Scientist: The target is a TRASH domain-containing protein from Ignavibacteria: MDSKVEVEKKIEKTEKEIVDNEPVNTFCPVSGEEIDPEITATYNGKTYALCCKSCLKKFNKDPEKYVSKLSEDGKSLKKNIQQ

The starting binder is an antibody Fv, numbered sequentially along each chain: VH: EVQLQQSGAELARPGASVKLSCKASGYTFTKHHIQWVKQRPGQGLEWIGAIFPGYGNTRYIQNFKGKATLTADKSSSTAYMQLSSLASEDSAVYYCARLPLFASVGDRSYWGQGTSVTVSS VL: DIVMTQSPASLSMAIGEKVTIRCITSTDIDNDLNWYQQKPGEPPKLLISEATYLLPGVPSRFSSSGYGTDFVFTIENMLSEDVADYYCLQDYDRPYTFGGGTKLEIK

In silico complex, binder last:
Amino acid sequence: MDSKVEVEKKIEKTEKEIVDNEPVNTFCPVSGEEIDPEITATYNGKTYALCCKSCLKKFNKDPEKYVSKLSEDGKSLKKNIQQ
Amino acid sequence: EVQLQQSGAELARPGASVKLSCKASGYTFTKHHIQWVKQRPGQGLEWIGAIFPGYGNTRYIQNFKGKATLTADKSSSTAYMQLSSLASEDSAVYYCARLPLFASVGDRSYWGQGTSVTVSS
Amino acid sequence: DIVMTQSPASLSMAIGEKVTIRCITSTDIDNDLNWYQQKPGEPPKLLISEATYLLPGVPSRFSSSGYGTDFVFTIENMLSEDVADYYCLQDYDRPYTFGGGTKLEIK
């Protein structure tokens, strides 16, 4: 019982650290420009990259608005103008 | 310890090209940009552009598009800048740097020692 | 491109005097302004990031303030080792741009 709980805590911590490592996207969801991989934000356990600090600040004010513009694999932007 | 070691001084004639190198050590080369900065004798600093070696993507200030070409070799942890069609205004010291221009507050800057390029006829 | 207007271009100060250097930006850059020091024959060194954050090891006589378009760099008690060129740099938006620089000398 106790050893199982400790293993679950260790696994959970490791998974959280892994999720915060690599950006999920290759194009900035704010501007559509190529990302700067060092300009990042974490939202809902995922790391997103932006193209500049001005875009990062816009993203952080409404992350869901911009995350919704990414394709499912994060490698492109959806072409349709969204609501 | 983070270090950026730049190649030696270049003497070139007008119209030639030179390729400057910047060898990085003490950190994961593919995880940080290398920035390039120009400084003419007695003048201020001018940002040229940057490369992210992990992805190979580059950015340039407009005045250096077509003048400067940034590349990186991951296997040797070396960034390069090629300057083409050299003219007298290209005579300067050129720095490579790892600048904390991104979300990491408190990170220090790391600079190479600079490479002098002299263009003379 | 964001234009950085730095003043004065040169400044001569006596030891112990207050140094004031100003950087004005052509557009609102929030707090994304940085200050660099460059001593003769050396590469630049970052002193202050995000307008007000003094990097570790930088003496407390150095400070900076500002937000938006108007930024001020201050040395409260000038020492001989402060003789250098000083530059502001914005990293708000590409391309990143330096101010024209300020040459600081001892009077």

Where do they meet?

Colleague: Every structure and binding outcome here is a computational prediction, not a measurement. Binder residues carry VH or VL, and the rest are the target's. VH faces an acidic loop: VH H32 and VH H33 hydrogen-bond to E38, the latter also to D36, while VH F52 and VH Y55 flank P37. VL faces a helix, where VL D30, VL D32 and VL D91 form salt bridges with the lysine pair K53 and K57.

Scientist: Taking that as the parent, what does VH A103E do? The alanine has no consistent target contact.

Colleague: Predicted binding is much weaker, and no reliable pose emerges. The contacts don't explain it, though CDR-H3 may lack room here for a larger, charged side chain.

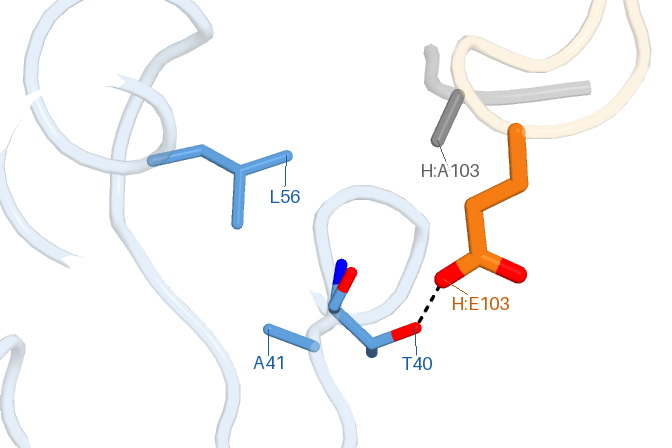
VH A103E near T40, A41 and L56, with the old side chain gray, the new one orange and target residues blue. The close-ups each come from a single predicted structure, whose polar contacts are dashed; the text goes by what most predictions agree on, which may be fewer bonds.

Scientist: And VH L101E, where the leucine just grazes K53?

Colleague: It underperforms badly in silico and cannot be placed with confidence. A carboxylate may be unwelcome so near the acidic loop.

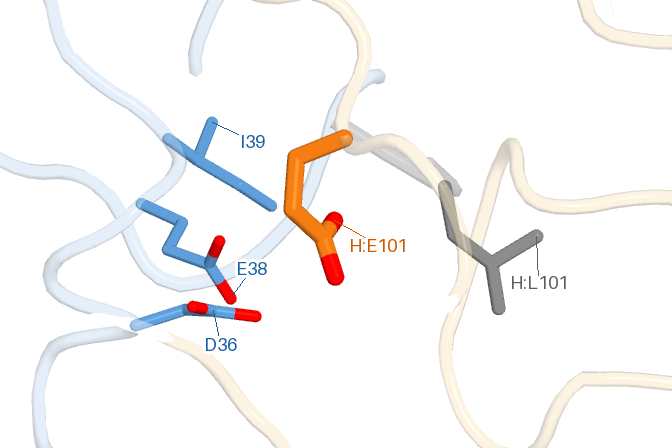
VH L101E laid onto the parent's pose, with target D36, E38 and I39.

Scientist: VL E50 also only brushes K53. What about VL E50Y?

Colleague: That is expected to reduce affinity, and the pose becomes uncertain. The glutamate may attract the lysine even without close contact.

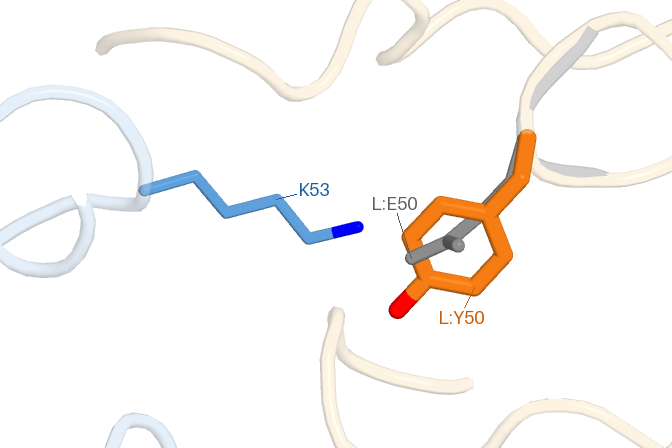
VL E50Y laid onto the parent's pose, with target K53.

Scientist: VL D32 lies against K53 and forms salt bridges with both lysines. How does VL D32P fare?

Colleague: It is inferior by the score. Proline keeps no steady contact, VL N31 loses its hydrogen bond to K57, and VL D91 stops packing against K53. VL Y92 gains contact with K53, but that probably cannot replace two charge pairs.

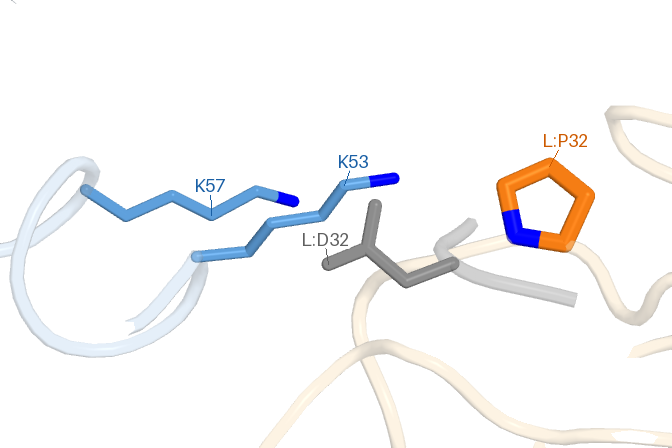
VL D32P with target K53 and K57.

Scientist: What of VH Y55F? The tyrosine rests on I35 and P37.

Colleague: Predicted binding is weaker. Phenylalanine keeps P37 but loses I35, suggesting that the hydroxyl extends the ring's reach or helps position it.

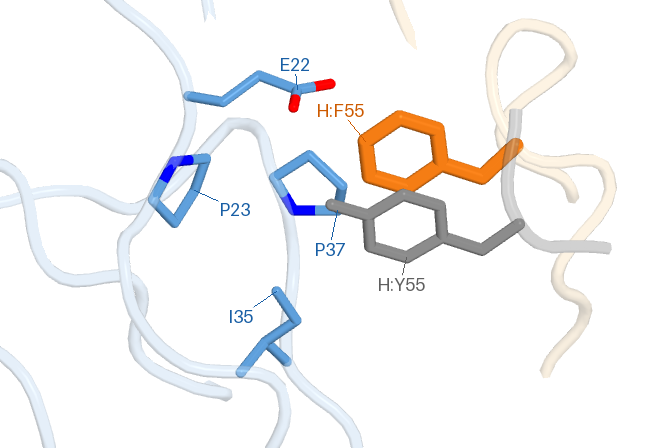
VH Y55F with target E22, P23, I35 and P37.

Scientist: Suppose VL L55M comes with VL Y92F. The leucine has no stable contact, while the tyrosine touches S54 and makes backbone-to-backbone hydrogen bonds with K53 and S54.

Colleague: This variant outperforms the parent in silico and replaces it. Methionine stays out of contact. Phenylalanine keeps both S54 interactions but loses the K53 bond, and VH H33 stops packing against E38. These contacts don't explain the gain, and neither mutation can take sole credit.

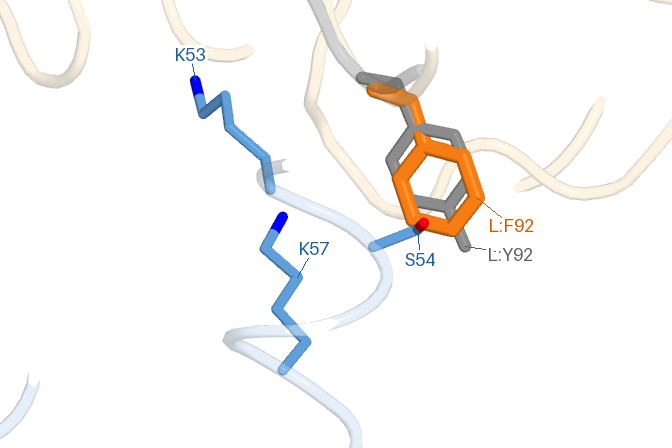
VL Y92F with target K53, S54 and K57.

Scientist: Does VH K31H matter, when that lysine hardly reaches E38?

Colleague: It is expected to reduce affinity. Histidine touches E38 just as faintly, so the cost may lie in losing a full positive charge near an acidic surface.

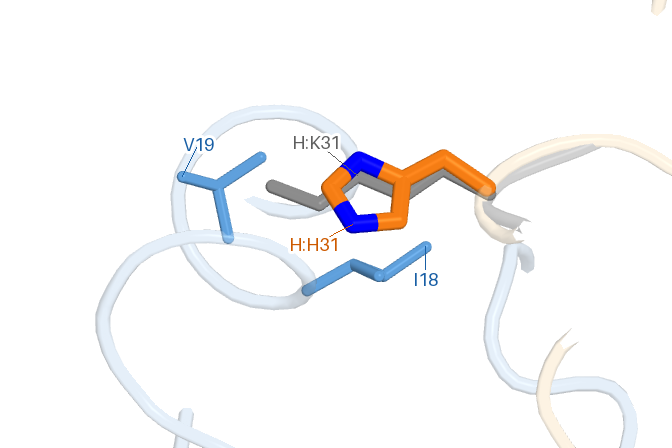
VH K31H with target I18 and V19, the parent laid onto the variant's pose.

Scientist: What about VH H33F with the reversion VL F92Y? The histidine rests on D36 and bonds to E38 through side chain and backbone, while VL F92 holds S54.

Colleague: The pair is far inferior by the score, with no dependable pose. A bulky ring lacking hydrogen-bonding groups plausibly suits those carboxylates poorly, but the reversion may contribute.

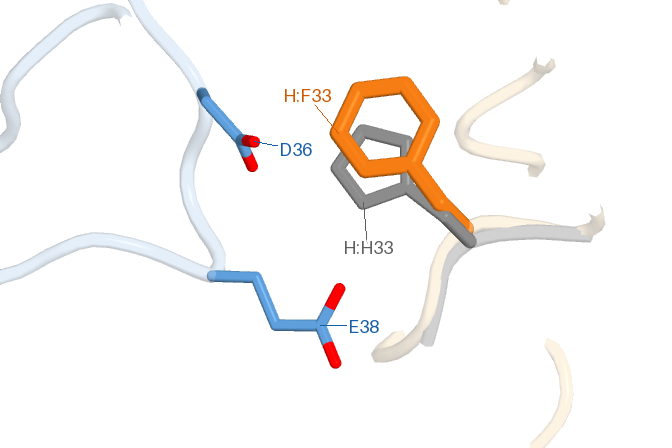
VH H33F laid onto the parent's pose, with target D36 and E38.

Scientist: In the current parent, VH L101 nestles against E38, I39 and K53, and its backbone bonds to K53. What happens with VH L101Q?

Colleague: Predicted binding is much weaker. Glutamine merely skims E38, although VH H33 regains its packing there. Since neutral glutamine and charged glutamate both cost so much, leucine's hydrophobic shape is probably what matters.

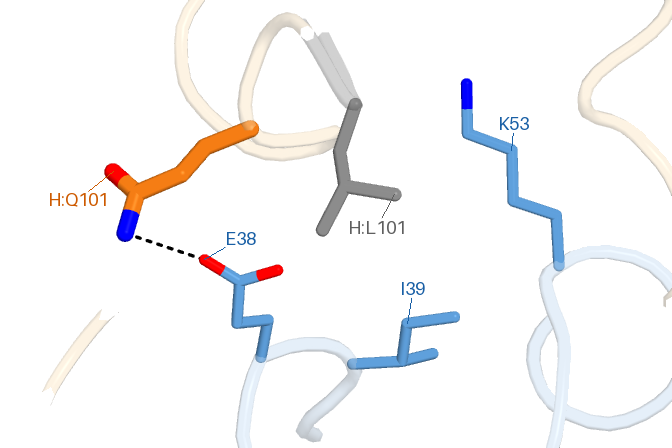
VH L101Q with target E38, I39 and K53.

Scientist: And VL Y96W, at a position with no lasting target contact?

Colleague: It is expected to enhance affinity and is carried forward. Tryptophan makes no lasting contact either. It might support neighboring binder loops, but the interface offers no direct explanation.

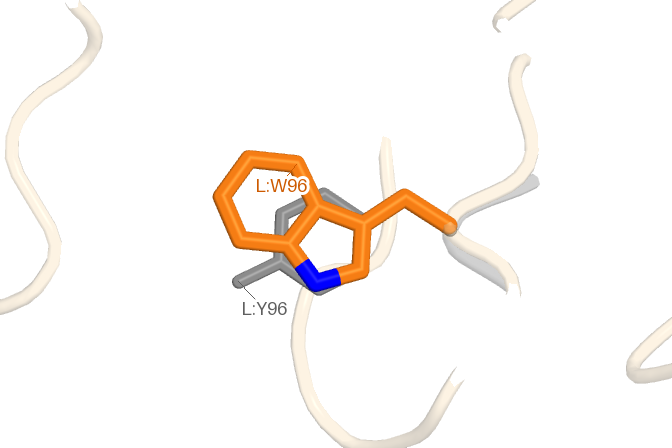
VL Y96W, with no target residue close enough to draw.

Scientist: VH H33 still leans on D36 and bonds to E38. How does VH H33N compare?

Colleague: It is superior by the score and becomes the parent. Asparagine keeps both E38 bonds and hydrogen-bonds to D36, while VH L101 picks up packing against K53. A compact amide seems well placed to serve both carboxylates.

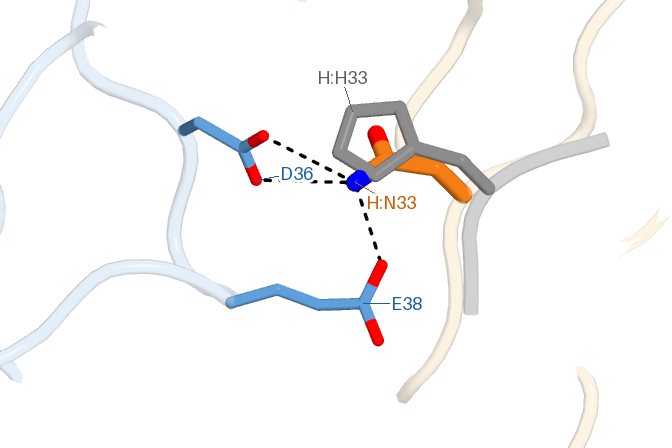
VH H33N with target D36 and E38.

Scientist: VL D91 sits against K53 in a salt bridge. What does VL D91K do?

Colleague: The variant underperforms in silico. It puts a positive charge beside K53, and K57 loses its hydrogen bond with VL N31 and its salt bridge with VL D32. Repulsion probably disturbs the surrounding network.

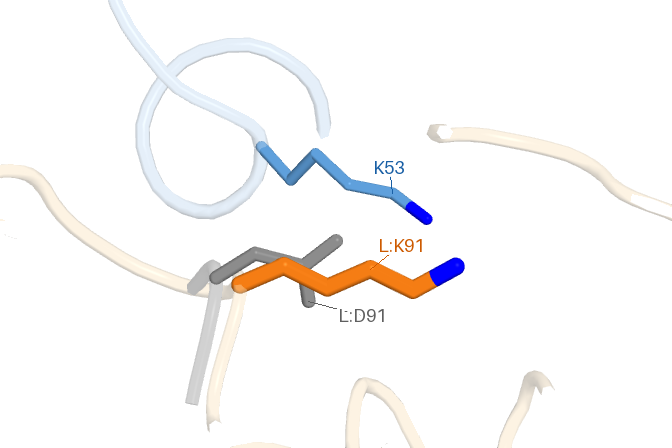
VL D91K with target K53.

Scientist: Consider VH F52L with VL R94V. The phenylalanine covers P37 and E38. The arginine lies against C51 and hydrogen-bonds to the backbones of E34 and C51.

Colleague: Predicted binding is far weaker. Leucine retains only P37, valine has no steady partner, and the pose shifts. Hydrogen bonds vanish between VH N33 and E38, VH Y55 and E22, and VL F92 and K53. Shortening both side chains may unseat the binder, though their shares cannot be separated.

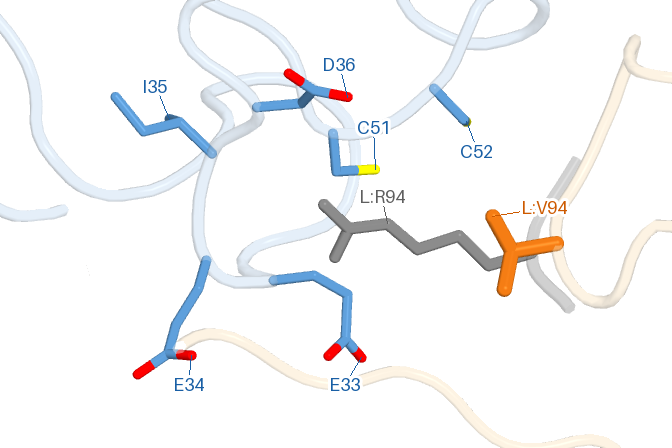
VL R94V with target E33, E34, I35, D36, C51 and C52.

Scientist: What if that arginine changes through VL R94K, alongside VL F92Y? VL F92 currently touches S54 and bonds to the backbones of K53 and S54.

Colleague: Predicted binding is essentially unchanged, so the parent stays. Lysine trades the arginine's contacts for a salt bridge with D36, and tyrosine keeps S54 but loses the K53 bond. The new charge pair may offset the losses.

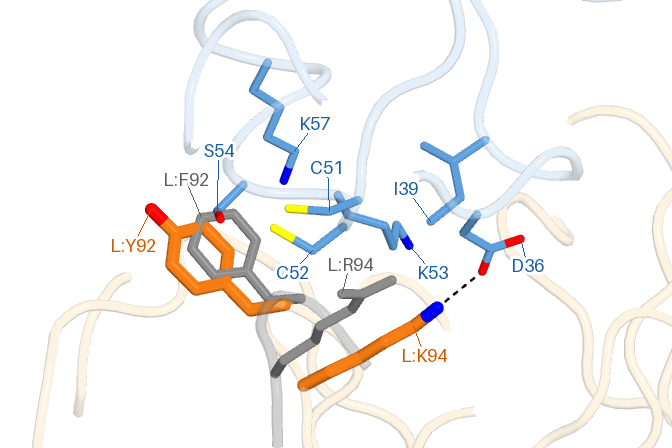
VL R94K and VL F92Y with target residues including D36, C51, K53 and S54.

Scientist: How about VH N33Y with VL D91K? The asparagine bonds to D36 and E38, and the aspartate pairs with K53.

Colleague: Together they are expected to reduce affinity sharply, and no trustworthy pose remains. VL D91K alone costs less, which suggests that tyrosine adds harm, perhaps by crowding the acidic loop.

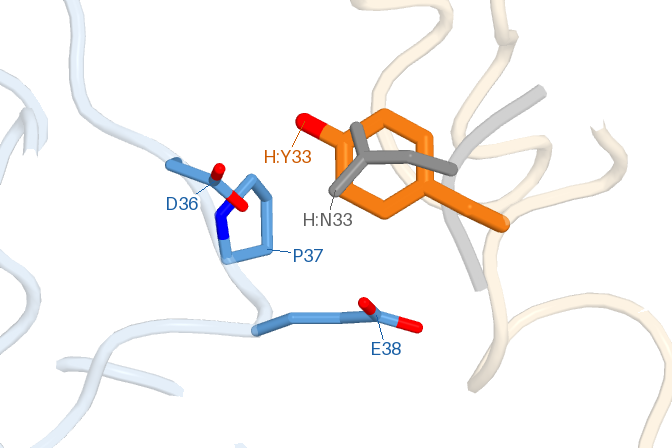
VH N33Y with target D36, P37 and E38.

Scientist: And VL D93Y with VL P95A? The aspartate only grazes C52 and S54, and the proline has no regular contact.

Colleague: This variant outperforms the parent in silico and takes its place. Tyrosine settles against S54, while alanine stays out of contact. VL F92 gains packing with K53, and VL R94 with E33. In exchange, K57 loses its bonds to VL N31 and VL D32, and VL R94 releases the E34 backbone. CDR-L3 may fit more snugly, through either mutation or both.

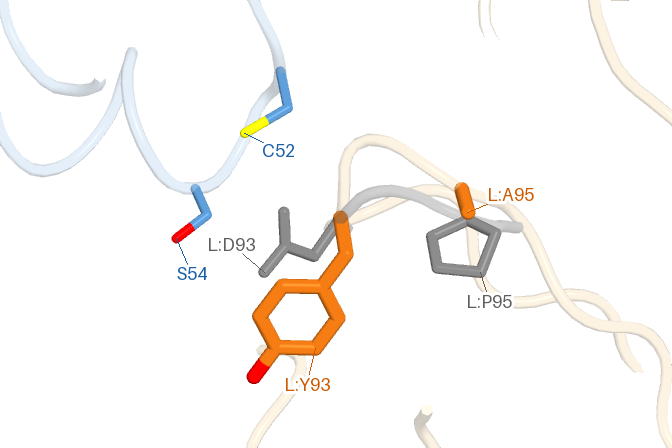
VL D93Y and VL P95A with target C52 and S54, the earlier binder laid onto the variant's pose.

Scientist: What about VL D30G with VL R94E? The aspartate forms a salt bridge with K57, and the arginine forms one with E33 while touching C51.

Colleague: The pair is far inferior by the score, and its pose is unresolved. Glycine removes one charge partner and glutamate would face E33 with a like charge, so both plausibly contribute.

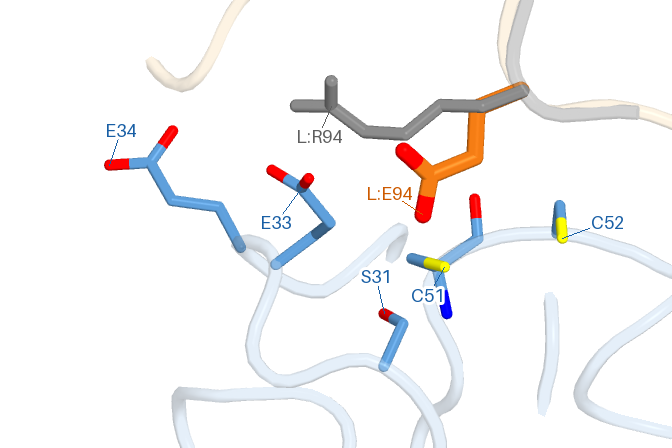
VL R94E laid onto the parent's pose, with target S31, E33, E34, C51 and C52.

Scientist: Which design comes out best overall?

Colleague: The one carrying VH H33N, VL L55M, VL Y92F, VL D93Y, VL P95A and VL Y96W: VH: EVQLQQSGAELARPGASVKLSCKASGYTFTKHNIQWVKQRPGQGLEWIGAIFPGYGNTRYIQNFKGKATLTADKSSSTAYMQLSSLASEDSAVYYCARLPLFASVGDRSYWGQGTSVTVSS VL: DIVMTQSPASLSMAIGEKVTIRCITSTDIDNDLNWYQQKPGEPPKLLISEATYLMPGVPSRFSSSGYGTDFVFTIENMLSEDVADYYCLQDFYRAWTFGGGTKLEIK

Its predicted binding is far stronger than the starting design's, and its interface is modelled with confidence.

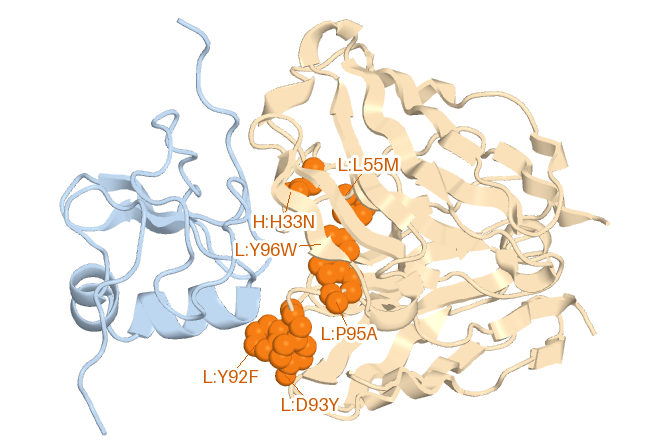
The whole final complex, with the target pale blue, the binder pale orange and side chains that differ from the start as orange spheres.

Scientist: So what does this target want from a binder?

Colleague: At the acidic loop, the predictions favor hydrogen-bond donors and positive charge: VH H32 at E38, a compact VH N33 between D36 and E38, VH R59 at D36, and VL R94 at E33, where lysine may also serve by pairing with D36. Aromatic rings at VH F52 and VH Y55 cover P37, with tyrosine preferred at the latter.

Between loop and helix, they favor hydrophobic side chains, with VH L101 and VH F102 against I39 and K53. At the helix, they favor carboxylates at VL D30, VL D32 and VL D91 for the lysines, while the rings of VL F92 and VL Y93 lie against S54. Away from direct contact, VL W96 is preferred to tyrosine.

The predictions argue against polar replacements for VH L101, glutamate in place of VH A103, and probably large aromatics in place of VH N33. They also disfavor removing or reversing charges that complement the target, even peripheral ones such as VH K31 and VL E50.